# Residue replacements in a minibinder against a leucine-rich repeat protein

The target was a leucine-rich repeat protein from Enterobacteriaceae.

Target sequence: MFDLIKHLNEKNIDYTVSDIGNITVFGDLHLRNRGVDALPNNLTVGGRLDLSGNPITKLPESLSVYHTLDLCDSCITEIPDNLEVVEGDLLLCYTPITRLPDNLEVGGDLRISDTPITTLPENLFVRGVLCVRGTRITKLPESLIAAAVIW

Starting binder sequence: RINILWLDDDGGFIAIDRDTGEETTATLAADVTVTDENIDDYIFRLEEVDGDFVLFFRYRDSDEWLQ

Here is the predicted structure of the unmutated complex.
Amino acid sequence: MFDLIKHLNEKNIDYTVSDIGNITVFGDLHLRNRGVDALPNNLTVGGRLDLSGNPITKLPESLSVYHTLDLCDSCITEIPDNLEVVEGDLLLCYTPITRLPDNLEVGGDLRISDTPITTLPENLFVRGVLCVRGTRITKLPESLIAAAVIW
Amino acid sequence: RINILWLDDDGGFIAIDRDTGEETTATLAADVTVTDENIDDYIFRLEEVDGDFVLFFRYRDSDEWLQ
Repeated sequence: MFDLIKHLNEKNIDYTVSDIGNITVFGDLHLRNRGVDALPNNLTVGGRLDLSGNPITKLPESLSVYHTLDLCDSCITEIPDNLEVVEGDLLLCYTPITRLPDNLEVGGDLRISDTPITTLPENLFVRGVLCVRGTRITKLPESLIAAAVIW
Repeated sequence: RINILWLDDDGGFIAIDRDTGEETTATLAADVTVTDENIDDYIFRLEEVDGDFVLFFRYRDSDEWLQ
């Protein structure tokens, strides 16, 4: 099992642990191709969280990422309802994910290229560009908010 | 109002107004060729500048827009 605290200490990454054990990483957290299979609940990342190329299949509860969350080439099958990506992109390319949560809001781009997703939630909000290339999506929700859609 | 963007064979983008079907060209803001193989390396922002669509882009791991 991946040990986040050990990694943070080894890389001299600034973090705090709250009185109840919640971890906050103040900057970017680069974990590309690190064999990450899980992360602790209530993790906050003040910058980018790069989880690309990892065997992780589900995100922890109440994950909050201020900038970009990159899950491309991971094994993610679902996105929890309480994921927060505050001002950045949500990148899900080349994952086995089949659906997105209702009411998903993305502060930047949403990229779901080459996923088996077939339908988008009706209340999907994407402040940036939604990329759906390589999906089976044939119709966009009537209430979709996005700056543009790359098809 | 949403524009639908299609990558053409020459590395440019065609913008289609979802409501009217009107086609126009979106100009890339940088001299970089976007292809089916590299499109997922980038994050995009579509802007309308003086009546023309301009597609700004940056590497997905960078905060700096290509110029």

Nothing was measured in the laboratory; all structures and effects on binding were predicted by a model.

## Candidate 1: Ser62Asp

Ser62, in a binder loop, hydrogen-bonded through its backbone to target Arg48. Modeling suggested that the binder lost affinity upon Ser62Asp, so the starting sequence remained the working design. Asp62 only grazed Arg48. Despite their opposite charges, no salt bridge replaced the lost hydrogen bond.

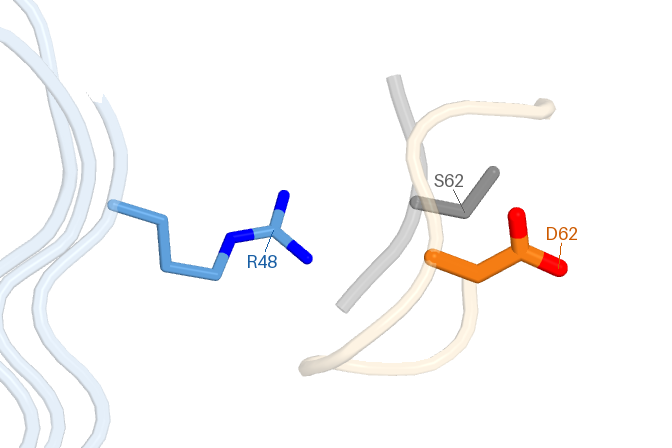
Ser62Asp near target Arg48, with the old side chain gray, the new one orange and target residues blue. Throughout, dashed lines are the polar contacts of just the one model drawn; the description keeps to bonds found in a majority of the models.

## Candidate 2: Leu46Phe

Leu46, on the binder's fourth strand, packed against target Ala148. Given Leu46Phe, the binder was expected to bind better, and this became the working design. Phe46 kept the same partner. Alanine's small side chain leaves room for a bulky neighbor, and the ring may have filled it more completely.

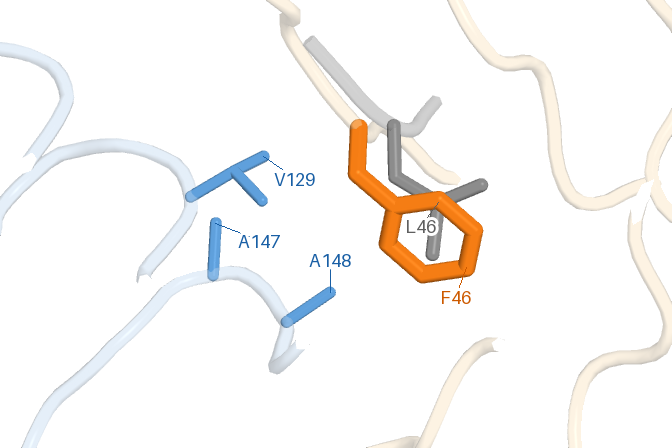
Leu46Phe with target Val129, Ala147 and Ala148.

## Candidate 3: Ile2Tyr

Ile2, in the binder's N-terminal loop, rested on target Leu144. The prediction for Ile2Tyr was worse binding, and it was discarded. Tyr2 reached target Leu140 and Val149 as well as Leu144, so the contacts alone did not explain the loss.

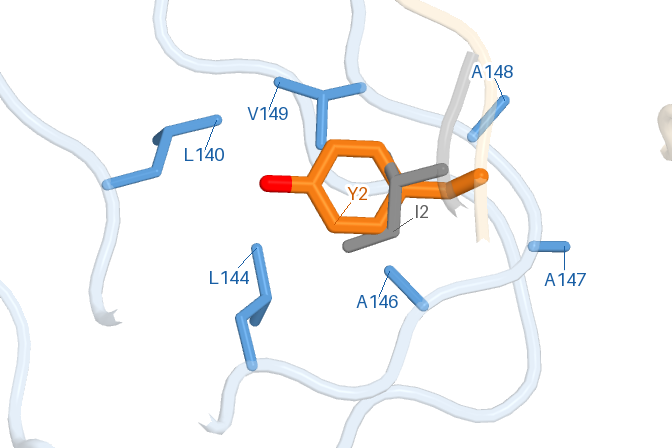
Ile2Tyr with target Leu140, Leu144, Ala148 and Val149.

## Candidate 4: Ile43Arg

Ile43, on the binder's fourth strand, lay against target Asp89, Leu91 and Asp109. With Ile43Arg applied, predicted binding was greatly reduced, and the candidate was dropped. The model could no longer place the binder reliably. Although the aspartates might seem to invite arginine, a long, charged side chain probably could not reproduce isoleucine's compact packing.

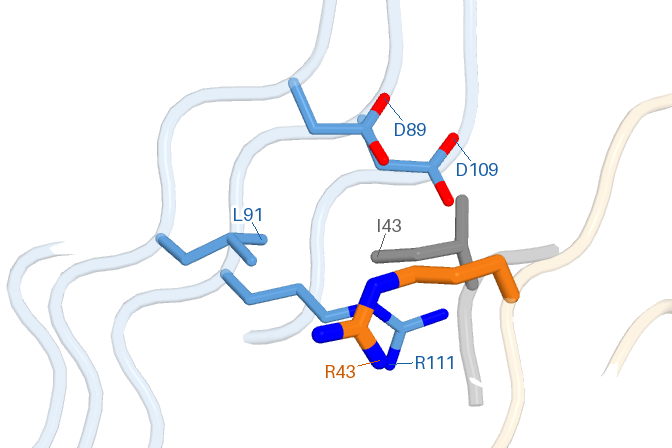
Ile43Arg with target Asp89, Leu91, Asp109 and Arg111.

## Candidate 5: Arg18Asn

Arg18, in a binder loop, only brushed target Leu140, Pro141 and Glu142. In the Arg18Asn variant, the binder's modeled hold was essentially unchanged, and the working design kept arginine. Asn18 made no lasting target contact, suggesting that this peripheral position contributed little.

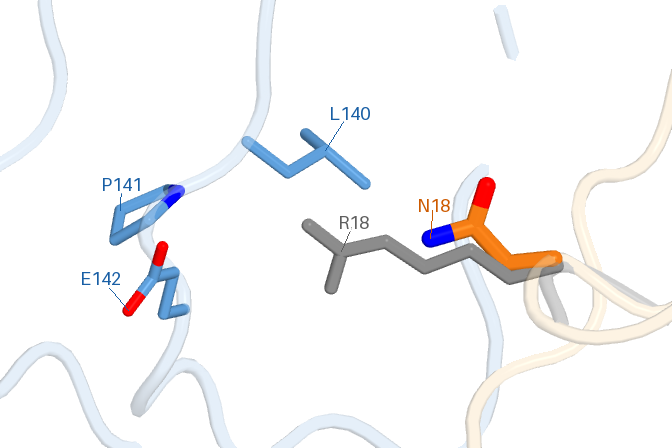
Arg18Asn with target Leu140, Pro141 and Glu142.

## Candidate 6: Ser62Asp

In the working design, which now contained Phe46, binder Ser62 made only glancing contact with target Arg48. Modeling suggested a large loss of affinity upon Ser62Asp, and it was rejected. No dependable binding arrangement emerged. So faint a contact could not explain this, though aspartate may have disturbed the loop holding binder Arg60 and Asp63.

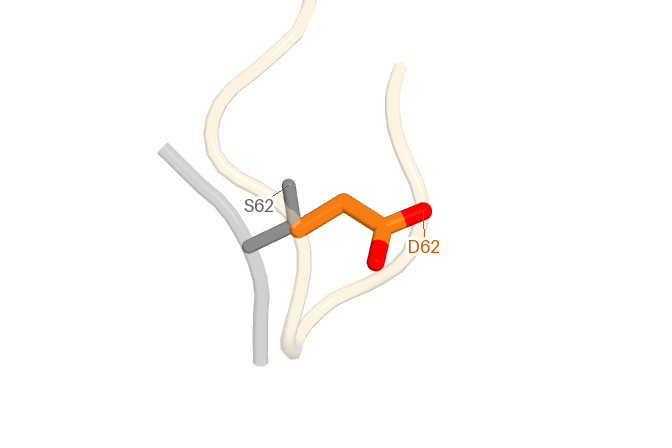
Ser62Asp, with no target residue near enough to be drawn.

## Candidate 7: Phe44Met

Phe44, on the binder's fourth strand, packed against target Arg111, Val129 and Ile150 and hydrogen-bonded through its backbone to Asp109. Given Phe44Met, the binder was expected to bind better, and the replacement joined Leu46Phe in the working design.

Met44 kept all these contacts except Arg111, while binder Ile39 took over from Phe13 in packing against target Ile150. Flexible methionine may have fitted this hydrophobic patch more easily than a rigid ring.

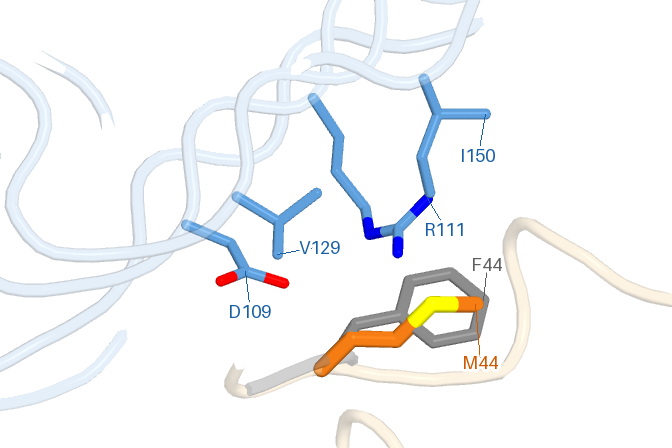
Phe44Met with target Asp109, Arg111, Val129 and Ile150.

## Candidate 8: Ile39Val

Ile39, in a binder loop, packed against target Arg133 and Ile150. The forecast for Ile39Val was little change in binding, and isoleucine stayed. The shorter Val39 kept Arg133, lost Ile150 and gained a backbone hydrogen bond to target Arg111. Binder Phe13 returned to Ile150, perhaps compensating for the missing methyl group.

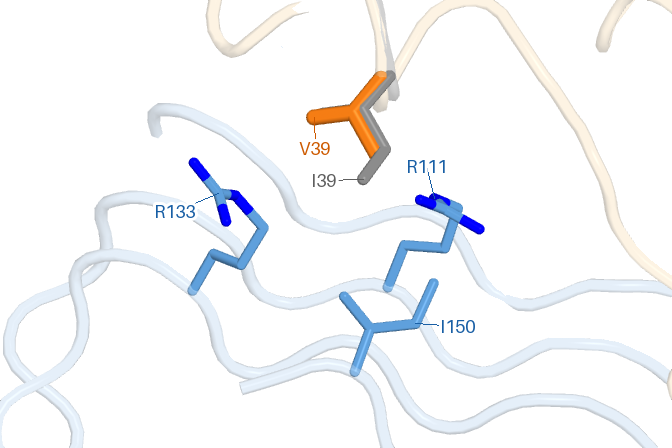
Ile39Val with target Arg111, Arg133 and Ile150.

## Candidate 9: Arg58Leu

Arg58, on the binder's fifth strand, formed a salt bridge with target Asp89 but sat near the like-charged target Arg48. With Arg58Leu applied, predicted binding was roughly maintained, and the working design stood.

Leu58 had no steady target partner. Binder Asp63 also lost its salt bridge to Arg48, while Phe13 regained target Ile150. Relief of repulsion and the added packing may have offset the lost attractions.

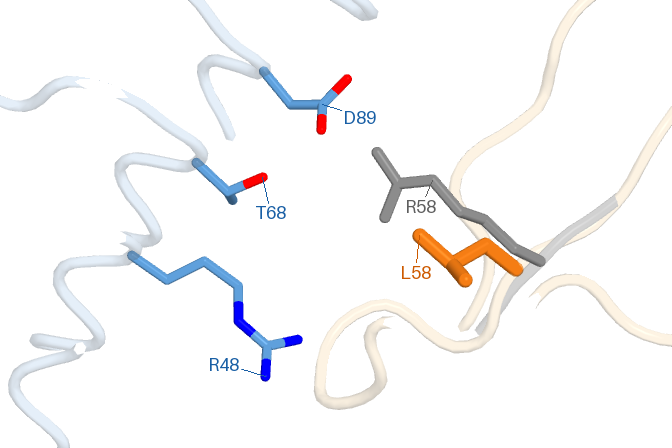
Arg58Leu with target Arg48, Thr68 and Asp89.

## Candidate 10: Asn3Asp/Leu5Tyr/Arg18Asp/Arg45Ala

The binder's first strand paired with the target through backbone hydrogen bonds, from Asn3 to Val149 and from Leu5 to Val149 and Trp151. Leu5 also packed against target Ala148 and Ile150. Binder Arg18 skimmed the target, and Arg45, on the fourth strand, had no stable contact. In the combined variant, the modeled hold was far weaker, and none of the replacements was kept.

Asp3 now hydrogen-bonded to Trp151 and Tyr5 packed against it, while binder Ile2 and Ile4 took over the pairing with Val149. Asp18 was out of contact, and Ala45 grazed target Val129. The first strand had apparently slipped out of register, but this candidate could not single out the cause.

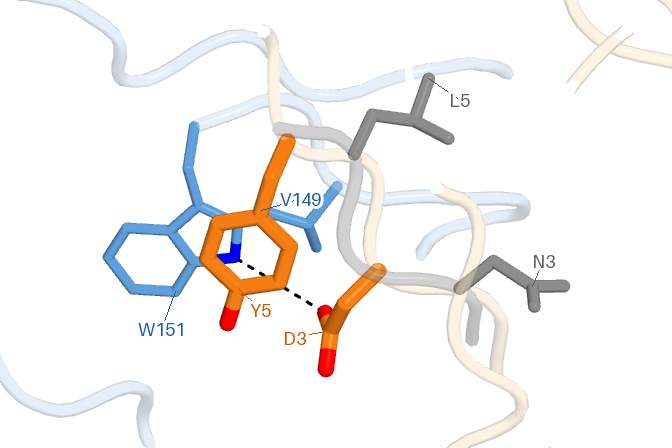
Leu5Tyr and Asn3Asp with target Val149 and Trp151, the old binder overlaid on the new pose.

## Candidate 11: Leu5Phe

Here binder Leu5, which lay against target Ala148 and Ile150 and paired with Val149 and Trp151, was replaced alone. Modeling suggested that Leu5Phe cost the binder much of its affinity, and it was set aside.

Phe5 packed only against Trp151, and binder Ile2 displaced Asn3 as the backbone partner of Val149. The resemblance to candidate 10 suggested that an aromatic ring fitted poorly in leucine's place and was enough to shift the strand.

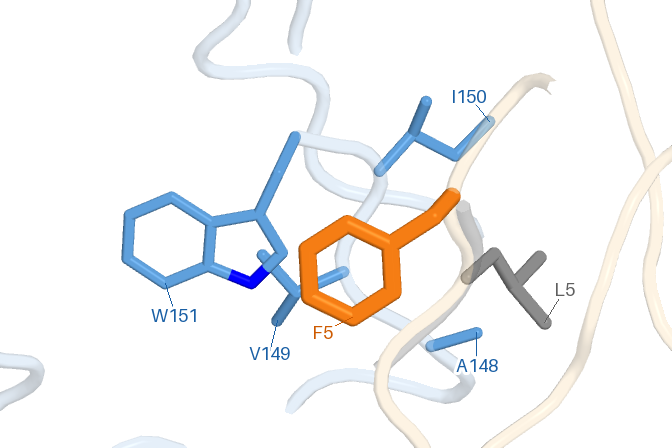
Leu5Phe with target Ala148, Val149, Ile150 and Trp151.

## Candidate 12: Ile2Tyr

Binder Ile2 still rested on target Leu144 in the working design containing Met44 and Phe46. Given Ile2Tyr, this binder was expected to bind worse, and isoleucine was retained. Tyr2 again touched target Leu140, Leu144 and Val149. In both backgrounds, a wider reach failed to help, for reasons the contacts did not reveal.

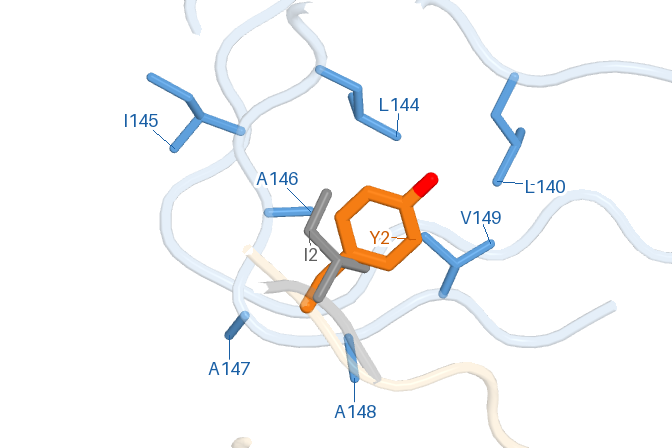
Ile2Tyr with target Leu140, Leu144, Ile145 and Val149.

## Candidate 13: Arg60Asn

Arg60, in a binder loop, formed a salt bridge with target Asp70, packed against Cys72 and Leu91, and hydrogen-bonded through its backbone to Arg48. It also lay near the like-charged target Arg32. The prediction for Arg60Asn was much worse binding, and it was not adopted. The binder's placement became uncertain, probably because short, neutral asparagine supplied neither the charge for Asp70 nor the reach for packing.

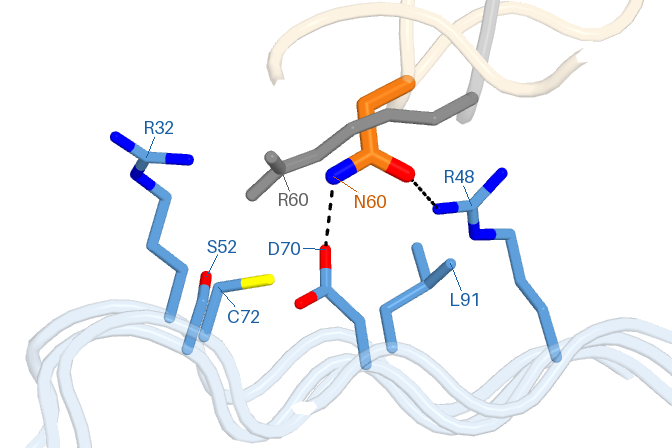
Arg60Asn with target Arg32, Arg48, Asp70, Cys72 and Leu91.

## Candidate 14: Leu5Val

Binder Leu5, packed against target Ala148 and Ile150 within the strand pairing, was next given a smaller side chain. With Leu5Val applied, computed binding fell sharply, and leucine stayed. The model found no trustworthy arrangement for the complex. Valine generally suits strands but may have been too short here. Together with the aromatic variants, this pointed to a site selective for leucine's size and shape.

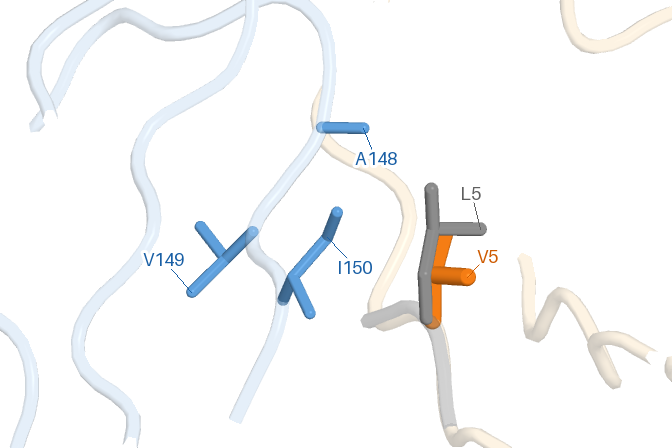
Leu5Val with target Ala148, Val149 and Ile150.

## Candidate 15: Asn3Tyr/Trp6Arg/Thr27Lys/Leu28Lys

On the binder's first strand, Asn3 paired with the backbone of target Val149, and Trp6 packed against target Trp151. The binder's loop residues Thr27 and Leu28 had no steady target contact. In the combined variant, the predicted hold was stronger, and all four replacements entered the working design.

Tyr3 preserved the backbone pairing, while Arg6, Lys27 and Lys28 made no lasting contact with the target. The contacts did not account for the gain, and no single replacement could be credited.

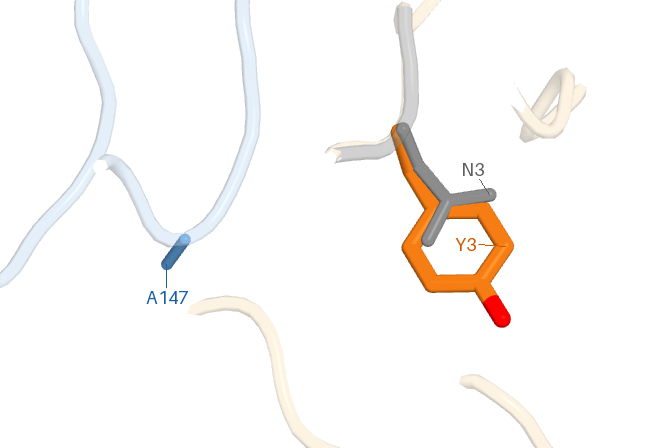
Asn3Tyr near target Ala147.

## Candidate 16: Arg18Ala

Binder Arg18 now only grazed target Leu140 and Pro141. Modeling suggested that the binder retained about the same affinity upon Arg18Ala, and the working design was left alone. Ala18 had no persistent target contact, while binder Ile2 picked up target Ala146. As with asparagine, the result implied that the arginine was dispensable.

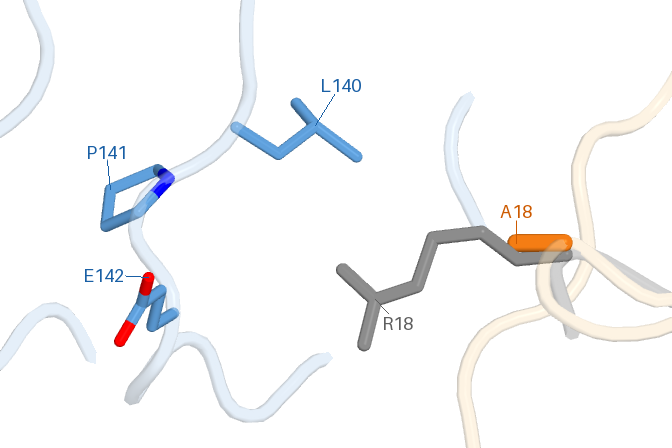
Arg18Ala with target Leu140, Pro141 and Glu142.

## Candidate 17: Tyr42Gln

Tyr42, on the binder's fourth strand, hydrogen-bonded through its backbone to target Arg111. Given Tyr42Gln, the binder was expected to bind far worse, and tyrosine was kept. Gln42 preserved that bond, but binder Asp40 now lay close to the like-charged target Asp114. Repulsion may have contributed, or the ring may have supported the binder's own fold.

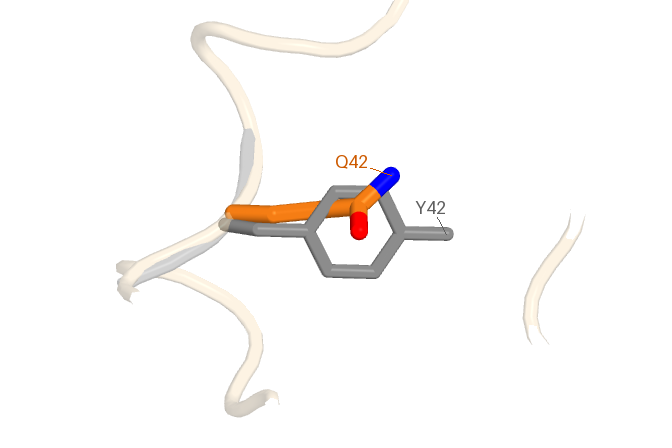
Tyr42Gln, with no target residue close enough to be shown.

## The resulting design

The best design was candidate 15, carrying Asn3Tyr/Trp6Arg/Thr27Lys/Leu28Lys/Phe44Met/Leu46Phe. It was predicted to bind far better than the starting binder, and its interface was modeled with confidence.

Final binder sequence: RIYILRLDDDGGFIAIDRDTGEETTAKKAADVTVTDENIDDYIMRFEEVDGDFVLFFRYRDSDEWLQ

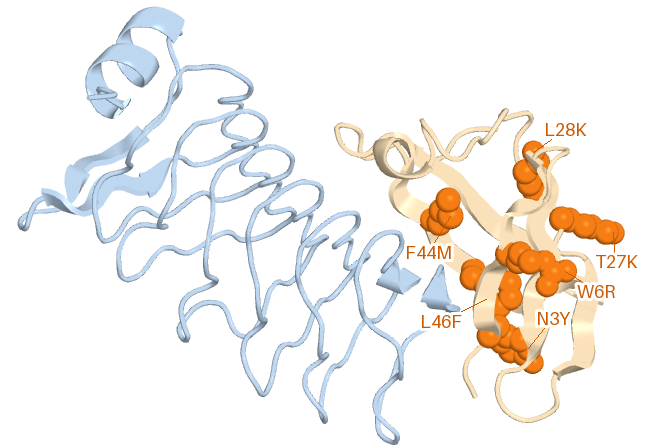
The final complex, with the target pale blue, the binder pale orange and side chains differing from the start as orange spheres.

## What the predictions favored

The predictions favored a binder whose first strand paired with target Val149 through positions 3 and 5, with leucine at 5 covering target Ala148 and Ile150. The fourth strand needed hydrophobic side chains of suitable shape: isoleucine at 43 by target Leu91, methionine at 44 against Val129 and Ile150, and phenylalanine at 46 over Ala148.

Among charged contacts, a long, positive side chain at binder position 60, facing target Asp70, had the clearest support. Binder Asp36 and Asp40 formed salt bridges with target Arg133 and Arg111, respectively, but were never varied. Binder positions 18, 39 and 58 tolerated the single replacements tried.

The predictions argued against aromatic residues or valine at binder position 5, tyrosine at 2, glutamine in place of Tyr42 and asparagine at 60. They also disfavored arginine at 43 and aspartate at 62, even though opposite charges lay nearby on the target.